The target is a core-binding (CB) domain-containing protein from Actinomycetes, or possibly one domain of it: MPTLLQLPIGKAVTVRTAADLFLDSLGNPNTVRNYGIAVGKTAERLGEGRPLASVEDAEIGEALKLLWGRSAVNTWNARRGAVLSWTGWCSERGYEGPTSRPGRSGWRYRTPRPRPARRWPSTG

The starting binder is a nanobody, numbered sequentially rather than by an antibody scheme: QVQLQESGGGLVQAGGSLRLSCAASGNTFINRGRGWYRQAPGKEREFVAAIFRSGNTYYADSVKGRFTISRDNAKNTVYLQMNSLKPEDTAVYYCASNQGEYWGQGTQVTVSS

In silico complex, binder last:
């Protein structure tokens, strides 16, 4: 079994440290780029220097709504998915912090609306 | 085919300095974050310092103010500048990816009193 050595920064990692650890763990370059946007901007909104353990689930939902609440549905779902991956990863590693349970509307997956039927090609 | 290769270890008197290098090779490990770990005889491996993709750095309390981690992205190399060395710093120093997937073979640092 490969040993993943965690930084001995203690259990009270900051929001910034948690983001750094998560993003540095990703192997897929496209995932690193896409998740970096979502996690980075969310970490900035939450307060990078504060303890991760001080962050409540509701604050994450608020950050997502402020950052991407008016974005296209696919963008919202991608950003939400990246942030959920971040918090879930932290929980699996035993870092104290938000639970990864989407209990508020700001966390919810948004169903894409069906596009109206269009003649092909749609932009002729 | 990632390889991490340490260099710069050796014997030094207390109060002296050494600079360790960790060169990485492999197309999938260009400028990825790396850290340093050390293991003294009879002791568990412990974290020393790390630098992440972001450029953020982290240090164990025992080395803060004495050790500095840095990188040269053009050479895909991470450095550990170790100043004010103490006999307690004697150990094998390992370079590793920040998640522990890849490890170097280690370089011995011996600090004599």
């Amino acid at each position: 079994m490969p040993t993943l050595l965690q930084l001995p920064i203690g259990k009270a990692v900051t929001v910034r440290t948690a983001a750094d650890l998560f993003l540095d763990s990703l192997g897929n370059p496209n995932t690193v780029r896409n998740y970096g946007i979502a996690v980075g901007k969310t970490a900035e909104r939450l307060g990078e220097g504060r303890p991760l353990a001080s962050v409540e689930d509701a604050e994450i939902g608020e950050a997502l709504k402020l950052l991407w609440g008016r974005s296209a549905v696919n963008t919202w779902n991608a950003r939400r998915g990246a942030v959920l991956s971040w918090t879930g990863w932290c929980s699996e590693r035993g870092y104290e912090g938000p639970t990864s349970r989407p209990g508020r509307s700001g966390w919810r997956y948004r169903t894409p609306r069906p596009r109206p039927a269009r003649r092909w090609p749609s932009t002729g | 085919q990632v390889q991490l290769q340490e260099s710069g270890g050796g014997l030094v008197q207390a109060g002296g300095s050494l600079r360790l290098s960790c060169a990485a090779s492999g197309n999938t490990f260009i400028n990825r974050g790396r850290g340093w770990y050390r293991q003294a005889p009879g002791k568990e491996r412990e974290f020393v310092a790390a630098i992440f993709r972001s450029g953020n750095t982290y240090y164990a309390d025992s080395v803060k103010g004495r050790f500095t981690i840095s990188r040269d992205n053009a050479k895909n190399t991470v450095y550990l500048q170790m100043n004010s060395l103490k006999p307690e710093d004697t150990a094998v120093y390992y370079c590793a990816s920040n998640q522990g997937e890849y490890w170097g073979q280690g370089t011995q640092v011996t600090v004599s009193s």

The target's site has a helical part, where Asp20 and Asp24 lie among Thr17, Leu21, Leu23 and Ser25, with Trp89 nearby. Beside it runs a largely hydrophobic N-terminal loop carrying Leu4, Leu5, Leu7 and Pro8. The nanobody meets the helical part mainly with CDR2 and CDR3, while its framework residues Tyr37, Phe47 and Trp103 rest against the loop. All structures and binding outcomes here come from computer prediction, not from measurement.

What does Ser54Tyr do in CDR2, where the serine hydrogen-bonds to the target's Asp20? The change is predicted to be neutral, and the starting design remains the running best. The tyrosine gives up the hydrogen bond and leans on the target's Leu23, so a hydrophobic contact may roughly replace a polar one.

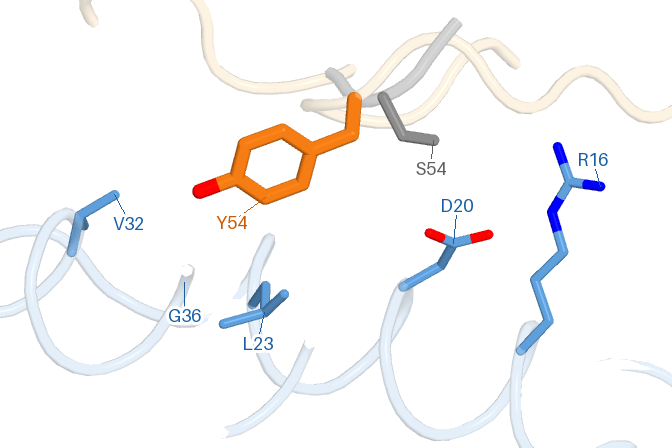
Ser54Tyr near the target's Asp20 and Leu23, with the old side chain in gray, the new one in orange and target residues in blue, as in all close-ups. Dashes in these pictures mark polar contacts in a single prediction; the text follows the consensus of the predictions, so the two can differ.

How does Phe52Leu fare, given that this CDR2 ring lies against the target's Leu7, Asp20, Leu21 and Asp24? Computed binding goes down sharply, and the change is dropped. The variant cannot be placed reliably on the target. Leucine is still hydrophobic, but it may lack the reach to cover this stretch of helix.

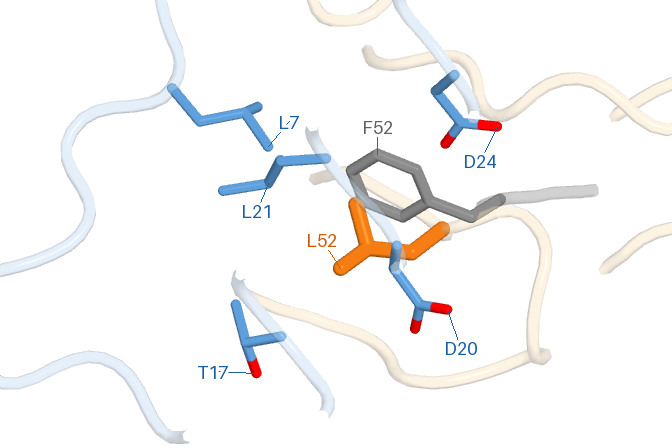
Phe52Leu with the target's Leu7, Asp20, Leu21 and Asp24.

What follows from Tyr58Arg, at a CDR2 position that touches the target's Ile9 and Thr17 and hydrogen-bonds to Thr17 and Asp20? Predicted affinity holds about steady, and the tyrosine stays. Arginine keeps the contact and hydrogen bond with Thr17 but loses Ile9 and Asp20. Elsewhere, the binder's Tyr37 gains the target's Pro8, and its Gln99 slips off Asp24. A long side chain that can reach Thr17 seems sufficient here.

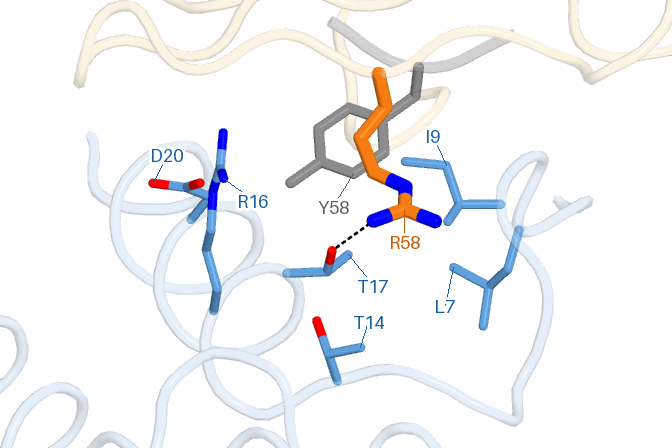
Tyr58Arg near the target's Ile9, Thr17 and Asp20.

What happens when Phe52Leu, Arg53Pro and Tyr58Thr come together in CDR2? Phe52 and Tyr58 make the contacts just described, while Arg53 touches the target's Val32, hydrogen-bonds to the Leu23 backbone and uses its own backbone to bond with Asp24. The variant underperforms badly in silico and is set aside. It has no dependable binding mode. Proline lacks a backbone NH to donate, but Phe52Leu is already very damaging alone, so the cost of the other changes is unknown.

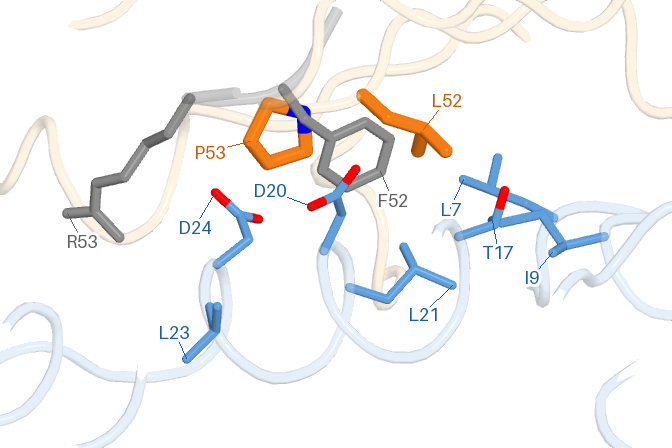
Arg53Pro and Phe52Leu near the target's Asp20, Leu21, Leu23 and Asp24.

And Phe52Val, which puts a small branched side chain where the ring covers the target's Leu7, Leu21 and neighbouring aspartates? It is predicted to be strongly deleterious, so Phe52 remains. No trustworthy complex emerges. Valine is shorter even than leucine, which supports the idea that this position needs reach as well as hydrophobicity.

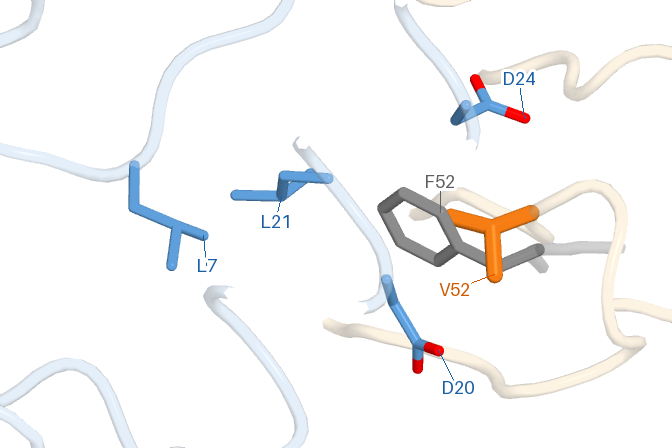
Phe52Val with the target's Leu7, Asp20, Leu21 and Asp24.

How do Ala50Leu, Ser54Arg and Gln99Arg behave together? In CDR2, Ala50 grazes the target's Leu7 and Ser54 bonds to Asp20. In CDR3, Gln99 hydrogen-bonds to the target's Leu21 backbone and lies against Asp24 and Ser25. Predicted affinity falls steeply, and none of the changes is kept. The binder's placement becomes uncertain. Arginines might seem suited to an acidic helix, but all three replacements add bulk and could crowd it. No one change can be singled out.

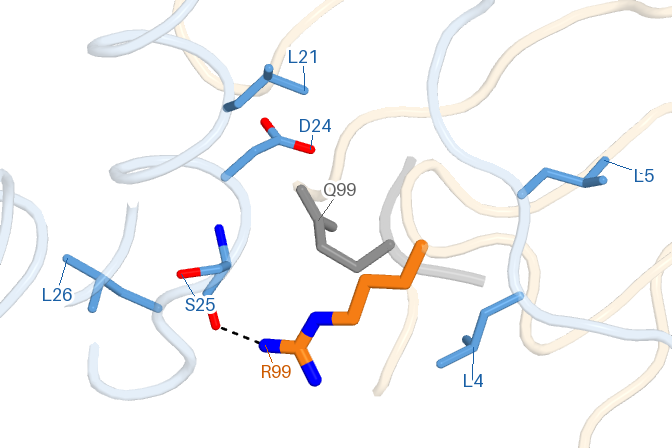
Gln99Arg near the target's Leu21, Asp24 and Ser25.

What about Phe52Asn, which offers a polar amide to the target's Asp20 and Asp24 in place of the ring that also touches Leu7 and Leu21? Computed binding goes far down, and the starting design is still the running best. The prediction finds no convincing way to dock the variant. Asparagine is short and polar, so it probably leaves the target's leucines poorly covered.

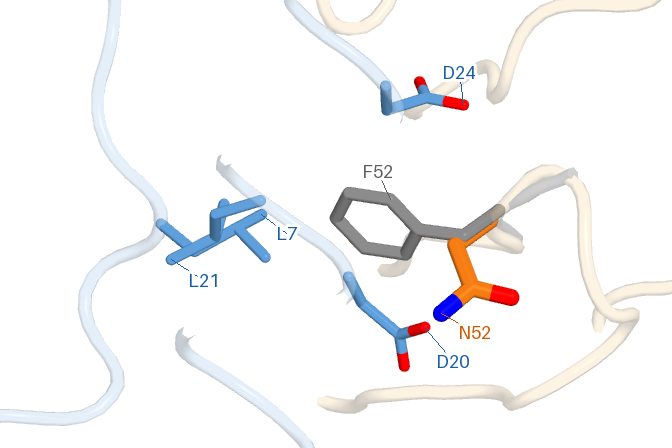
Phe52Asn, with the variant laid onto the earlier design's pose, beside the target's Leu7, Asp20, Leu21 and Asp24.

What comes of Gln99Met, which removes the CDR3 amide that bonds to the target's Leu21 backbone and rests on Asp24 and Ser25? The variant outperforms the starting design in silico and becomes the running best. Methionine keeps the contacts with Asp24 and Ser25 without the hydrogen bond, although the binder's Trp103 loses the target's Leu5. A flexible nonpolar chain probably suits this spot beside Leu21 better than an amide that must shed water to enter.

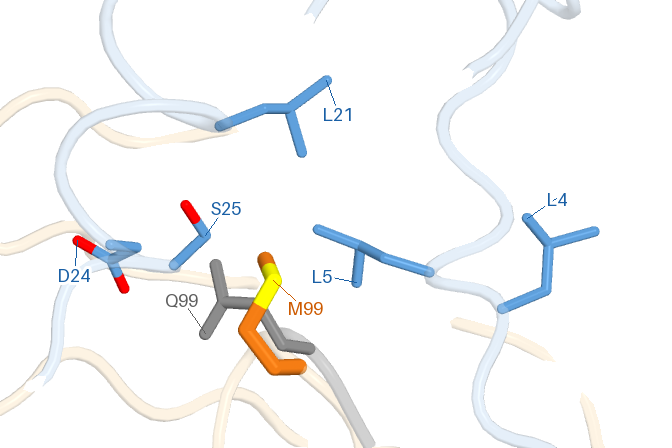
Gln99Met near the target's Leu21, Asp24 and Ser25.

What is the joint effect of Arg32Ala, Phe52Met and Asn98Ile? In the running best, Arg32 of CDR1 only brushes the target's Asp24 and Leu26. Phe52 touches Leu5, Asp20, Leu21 and Asp24, and Asn98 of CDR3 hydrogen-bonds to Asp24. Predicted affinity rises, and all three changes join Met99 in a new running best.

Met52 retains the target's Asp20, Leu21 and Asp24, perhaps because methionine has the reach that leucine, valine and asparagine lack. Ile98 lies against Asp24 and forms a backbone-to-backbone hydrogen bond with the target's Leu5, while Ala32 remains peripheral. The binder's Arg53 gains a salt bridge to Asp24, possibly because its neighbours now leave that carboxylate more available. The credit belongs to the set, since none of these changes is tested alone.

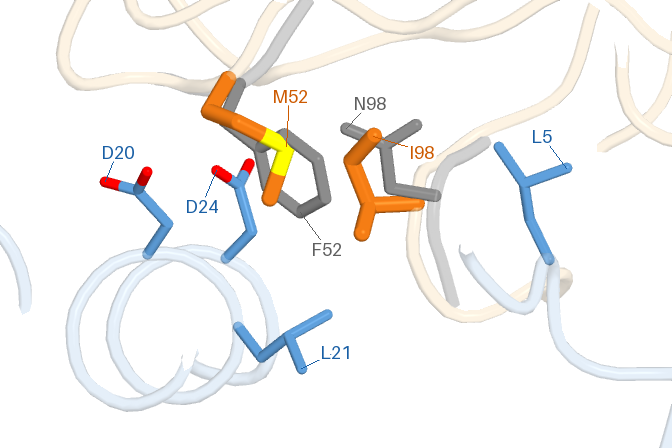
Phe52Met and Asn98Ile with the target's Leu5, Asp20, Leu21 and Asp24.

Does anything change with Phe29Asp, at a CDR1 position with no consistent target contact? Computed binding hardly moves, and Phe29 is retained. The aspartate does not engage the target either. The binder's Arg53 loses its salt bridge and a hydrogen bond to the target's Leu26 backbone, and its Tyr58 trades contact with Leu7 for Asp20. The unchanged outcome suggests that such details can shift at little cost.

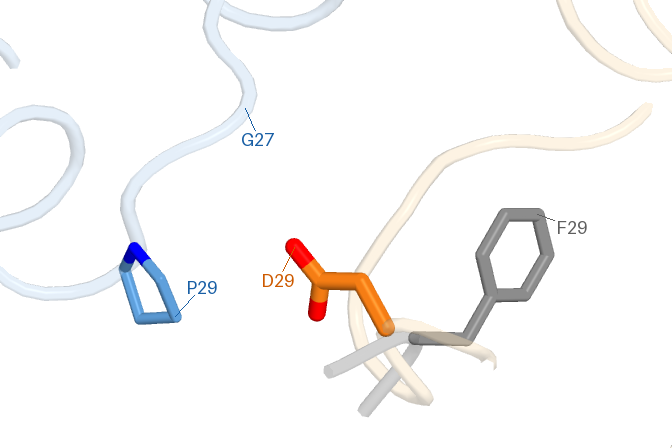
Phe29Asp with the target's Gly27 and Pro29.

How does Met99Leu compare, now that the methionine nestles among the target's Leu4, Leu21, Asp24, Ser25 and Trp89? This change is predicted to be deleterious and is not adopted. Leucine keeps only Ser25. The binder's Met52 also loses contact with Asp24, and Arg53 loses its salt bridge. The shorter, branched side chain apparently cannot extend to the hydrophobic patch around Leu21 and Trp89.

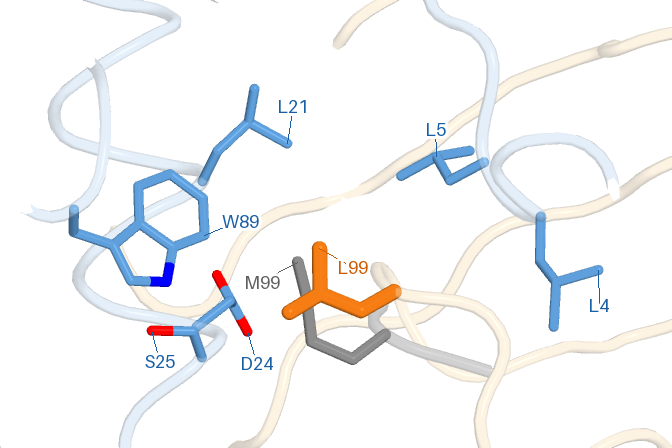
Met99Leu near the target's Leu4, Leu21, Ser25 and Trp89.

What does Met99Phe make of that same patch, from the target's Leu4 across to Trp89? Predicted affinity falls, so Met99 stays. The ring keeps the methionine's partners and adds the target's Pro2, and the binder's Tyr37, Phe47 and Arg53 pick up contacts too. However, Arg53 loses its hydrogen bonds to the target's Leu23 and Asp24, and Met52 comes away from Asp24. The rigid ring may fit only by shifting CDR2 on the helix, a cost that the added contacts do not repay.

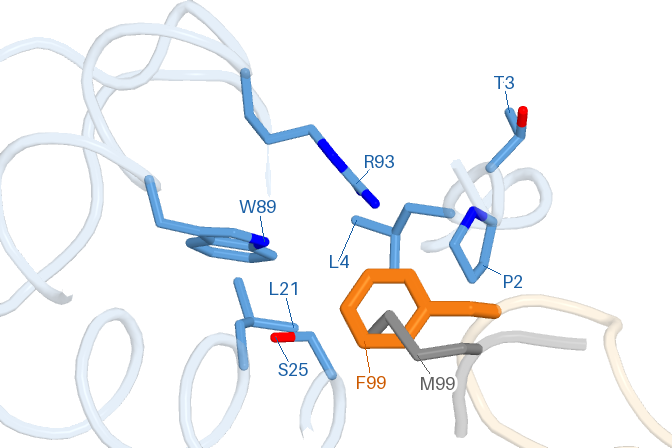
Met99Phe among the target's Pro2, Leu4, Leu21, Ser25 and Trp89.

What happens with Gly100Met, at a CDR3 position that skims the target's Pro2, Thr3 and Leu5? Computed binding goes down heavily, and the glycine is kept. The new methionine finds no lasting partner. The neighbouring Met99 loses the target's Leu21, while the binder's Phe29 meets the target's Pro29. Glycine may permit a backbone shape or close approach that keeps Met99 seated.

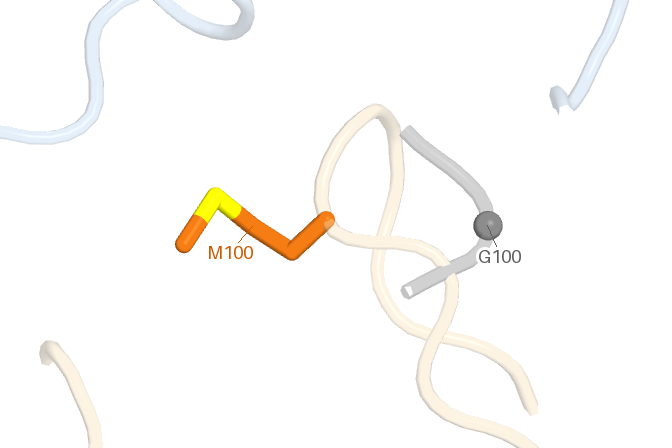
Gly100Met, with the old binder laid onto the new pose and no target residue close enough to be drawn.

How does Ser54Thr play out, adding a methyl group to the side chain that hydrogen-bonds to the target's Asp20? It is predicted to be beneficial, and this variant takes over as the running best. Threonine preserves the hydrogen bond and also presses against Asp20. The likely advantage is that it adds contact while keeping the bond, whereas tyrosine exchanges one for the other.

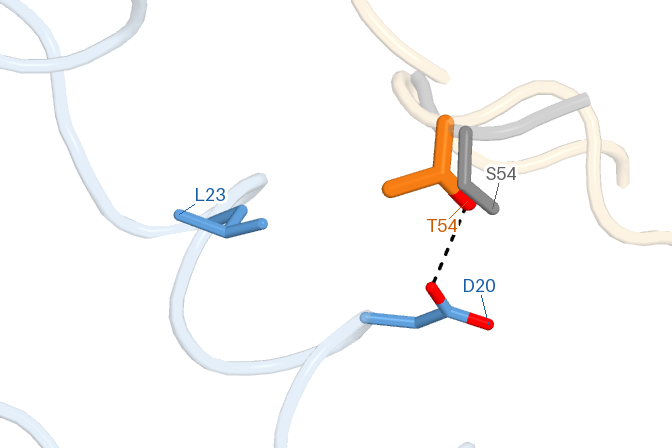
Ser54Thr beside the target's Asp20 and Leu23.

And Gly100Asn, where the glycine now lightly touches the target's Thr3 and Leu5? The variant underperforms the running best in silico and is discarded. Asparagine makes only glancing contact with the target's Leu4, and the binder's Arg53 loses some contact with Asp24. Both polar and nonpolar replacements fare worse here, which points to glycine's small size or flexibility, though the contacts do not settle the cause.

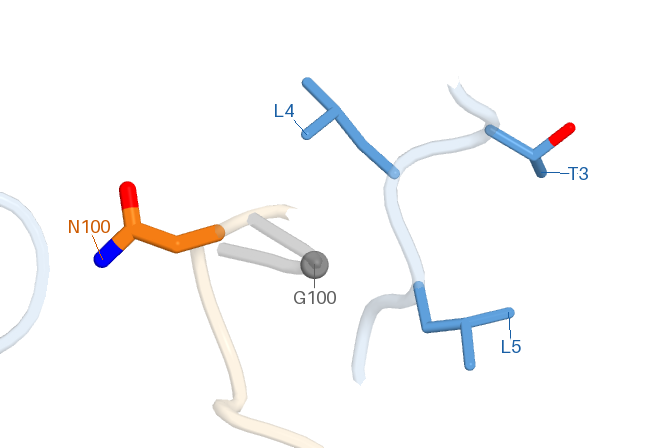
Gly100Asn near the target's Thr3, Leu4 and Leu5.

What do Tyr58Asn, Tyr59His and Ile98Val do in combination? Tyr58 both touches and hydrogen-bonds to the target's Thr17 and Asp20, its CDR2 neighbour Tyr59 is only marginally near Pro8, and Ile98 rests on Asp24. Predicted affinity falls a long way, leaving the running best unchanged. The variant has no well-defined position on the target. Shortening residue 58 is a plausible cause, but the other changes may contribute.

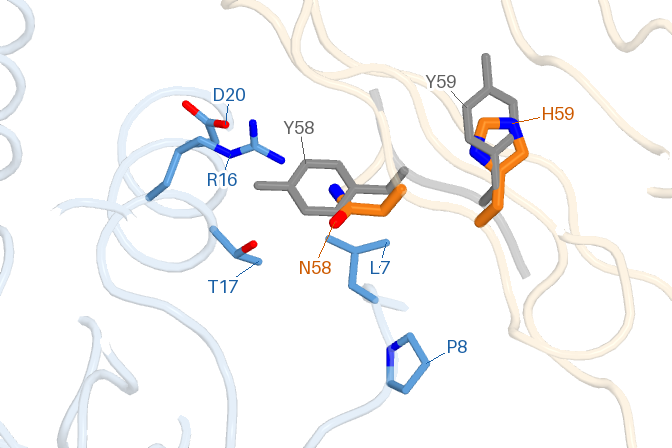
Tyr58Asn and Tyr59His near the target's Pro8, Thr17 and Asp20.

How does Tyr58Val fare alone, replacing the ring and hydroxyl that engage the target's Thr17 and Asp20? The change is predicted to be severely deleterious, and Tyr58 stays. No reliable docked arrangement results. Valine can neither reach far nor form a side-chain hydrogen bond. Arginine can do both and is tolerated in the starting design, so these properties may matter more than aromaticity.

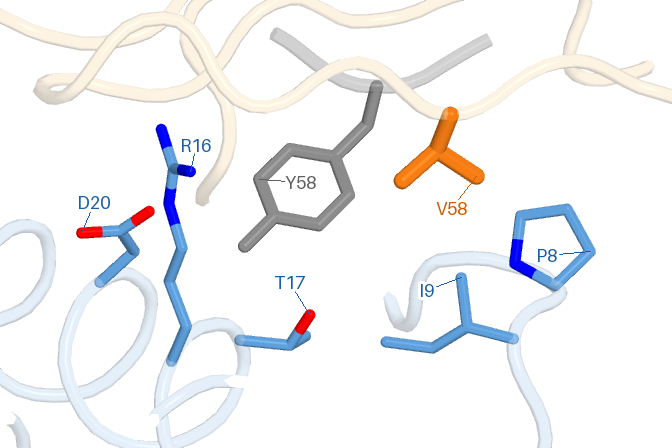
Tyr58Val near the target's Ile9, Thr17 and Asp20.

The best design overall carries Arg32Ala, Phe52Met, Ser54Thr, Asn98Ile and Gln99Met. It far outperforms the starting design in silico, although its predicted interface is only moderately confident: QVQLQESGGGLVQAGGSLRLSCAASGNTFINAGRGWYRQAPGKEREFVAAIMRTGNTYYADSVKGRFTISRDNAKNTVYLQMNSLKPEDTAVYYCASIMGEYWGQGTQVTVSS

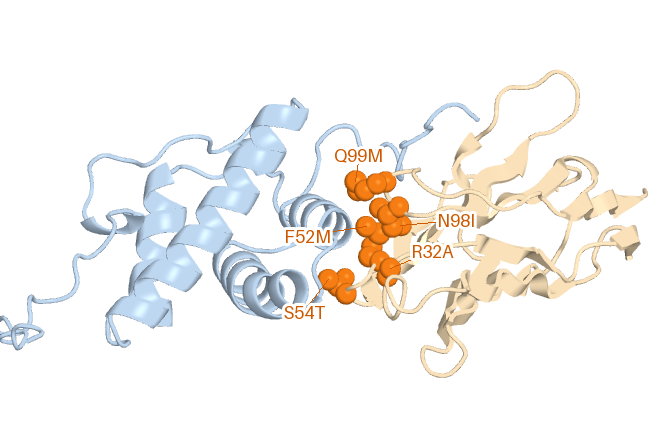
The whole final complex, with the target in pale blue, the binder in pale orange and the side chains that differ from the start as orange spheres.

For this target, the predictions favor a binder that surrounds Asp20 and Asp24 with hydrogen-bonding groups and covers the hydrophobic surface beside them. The binder's Thr54, Asn56 and Tyr58 bond to Asp20, with Tyr58 also holding Thr17. Position 54 does best with threonine's hydroxyl and methyl, and position 58 appears to need a long hydrogen-bonding side chain. The binder's Arg53 forms a salt bridge to Asp24 and bonds to the target's backbone at Leu23 and Leu26, while Gly33 and Ile98 also meet Asp24.

For the hydrophobic surface, the predictions favor phenylalanine or methionine at binder position 52, against the target's Leu21, and methionine at 99, reaching Leu21 and Trp89. The framework's Phe47 and Trp103 cover the target's N-terminal loop. The predictions disfavor shorter side chains at 52, valine at 58, leucine or phenylalanine at 99, and replacing Gly100 with methionine or asparagine.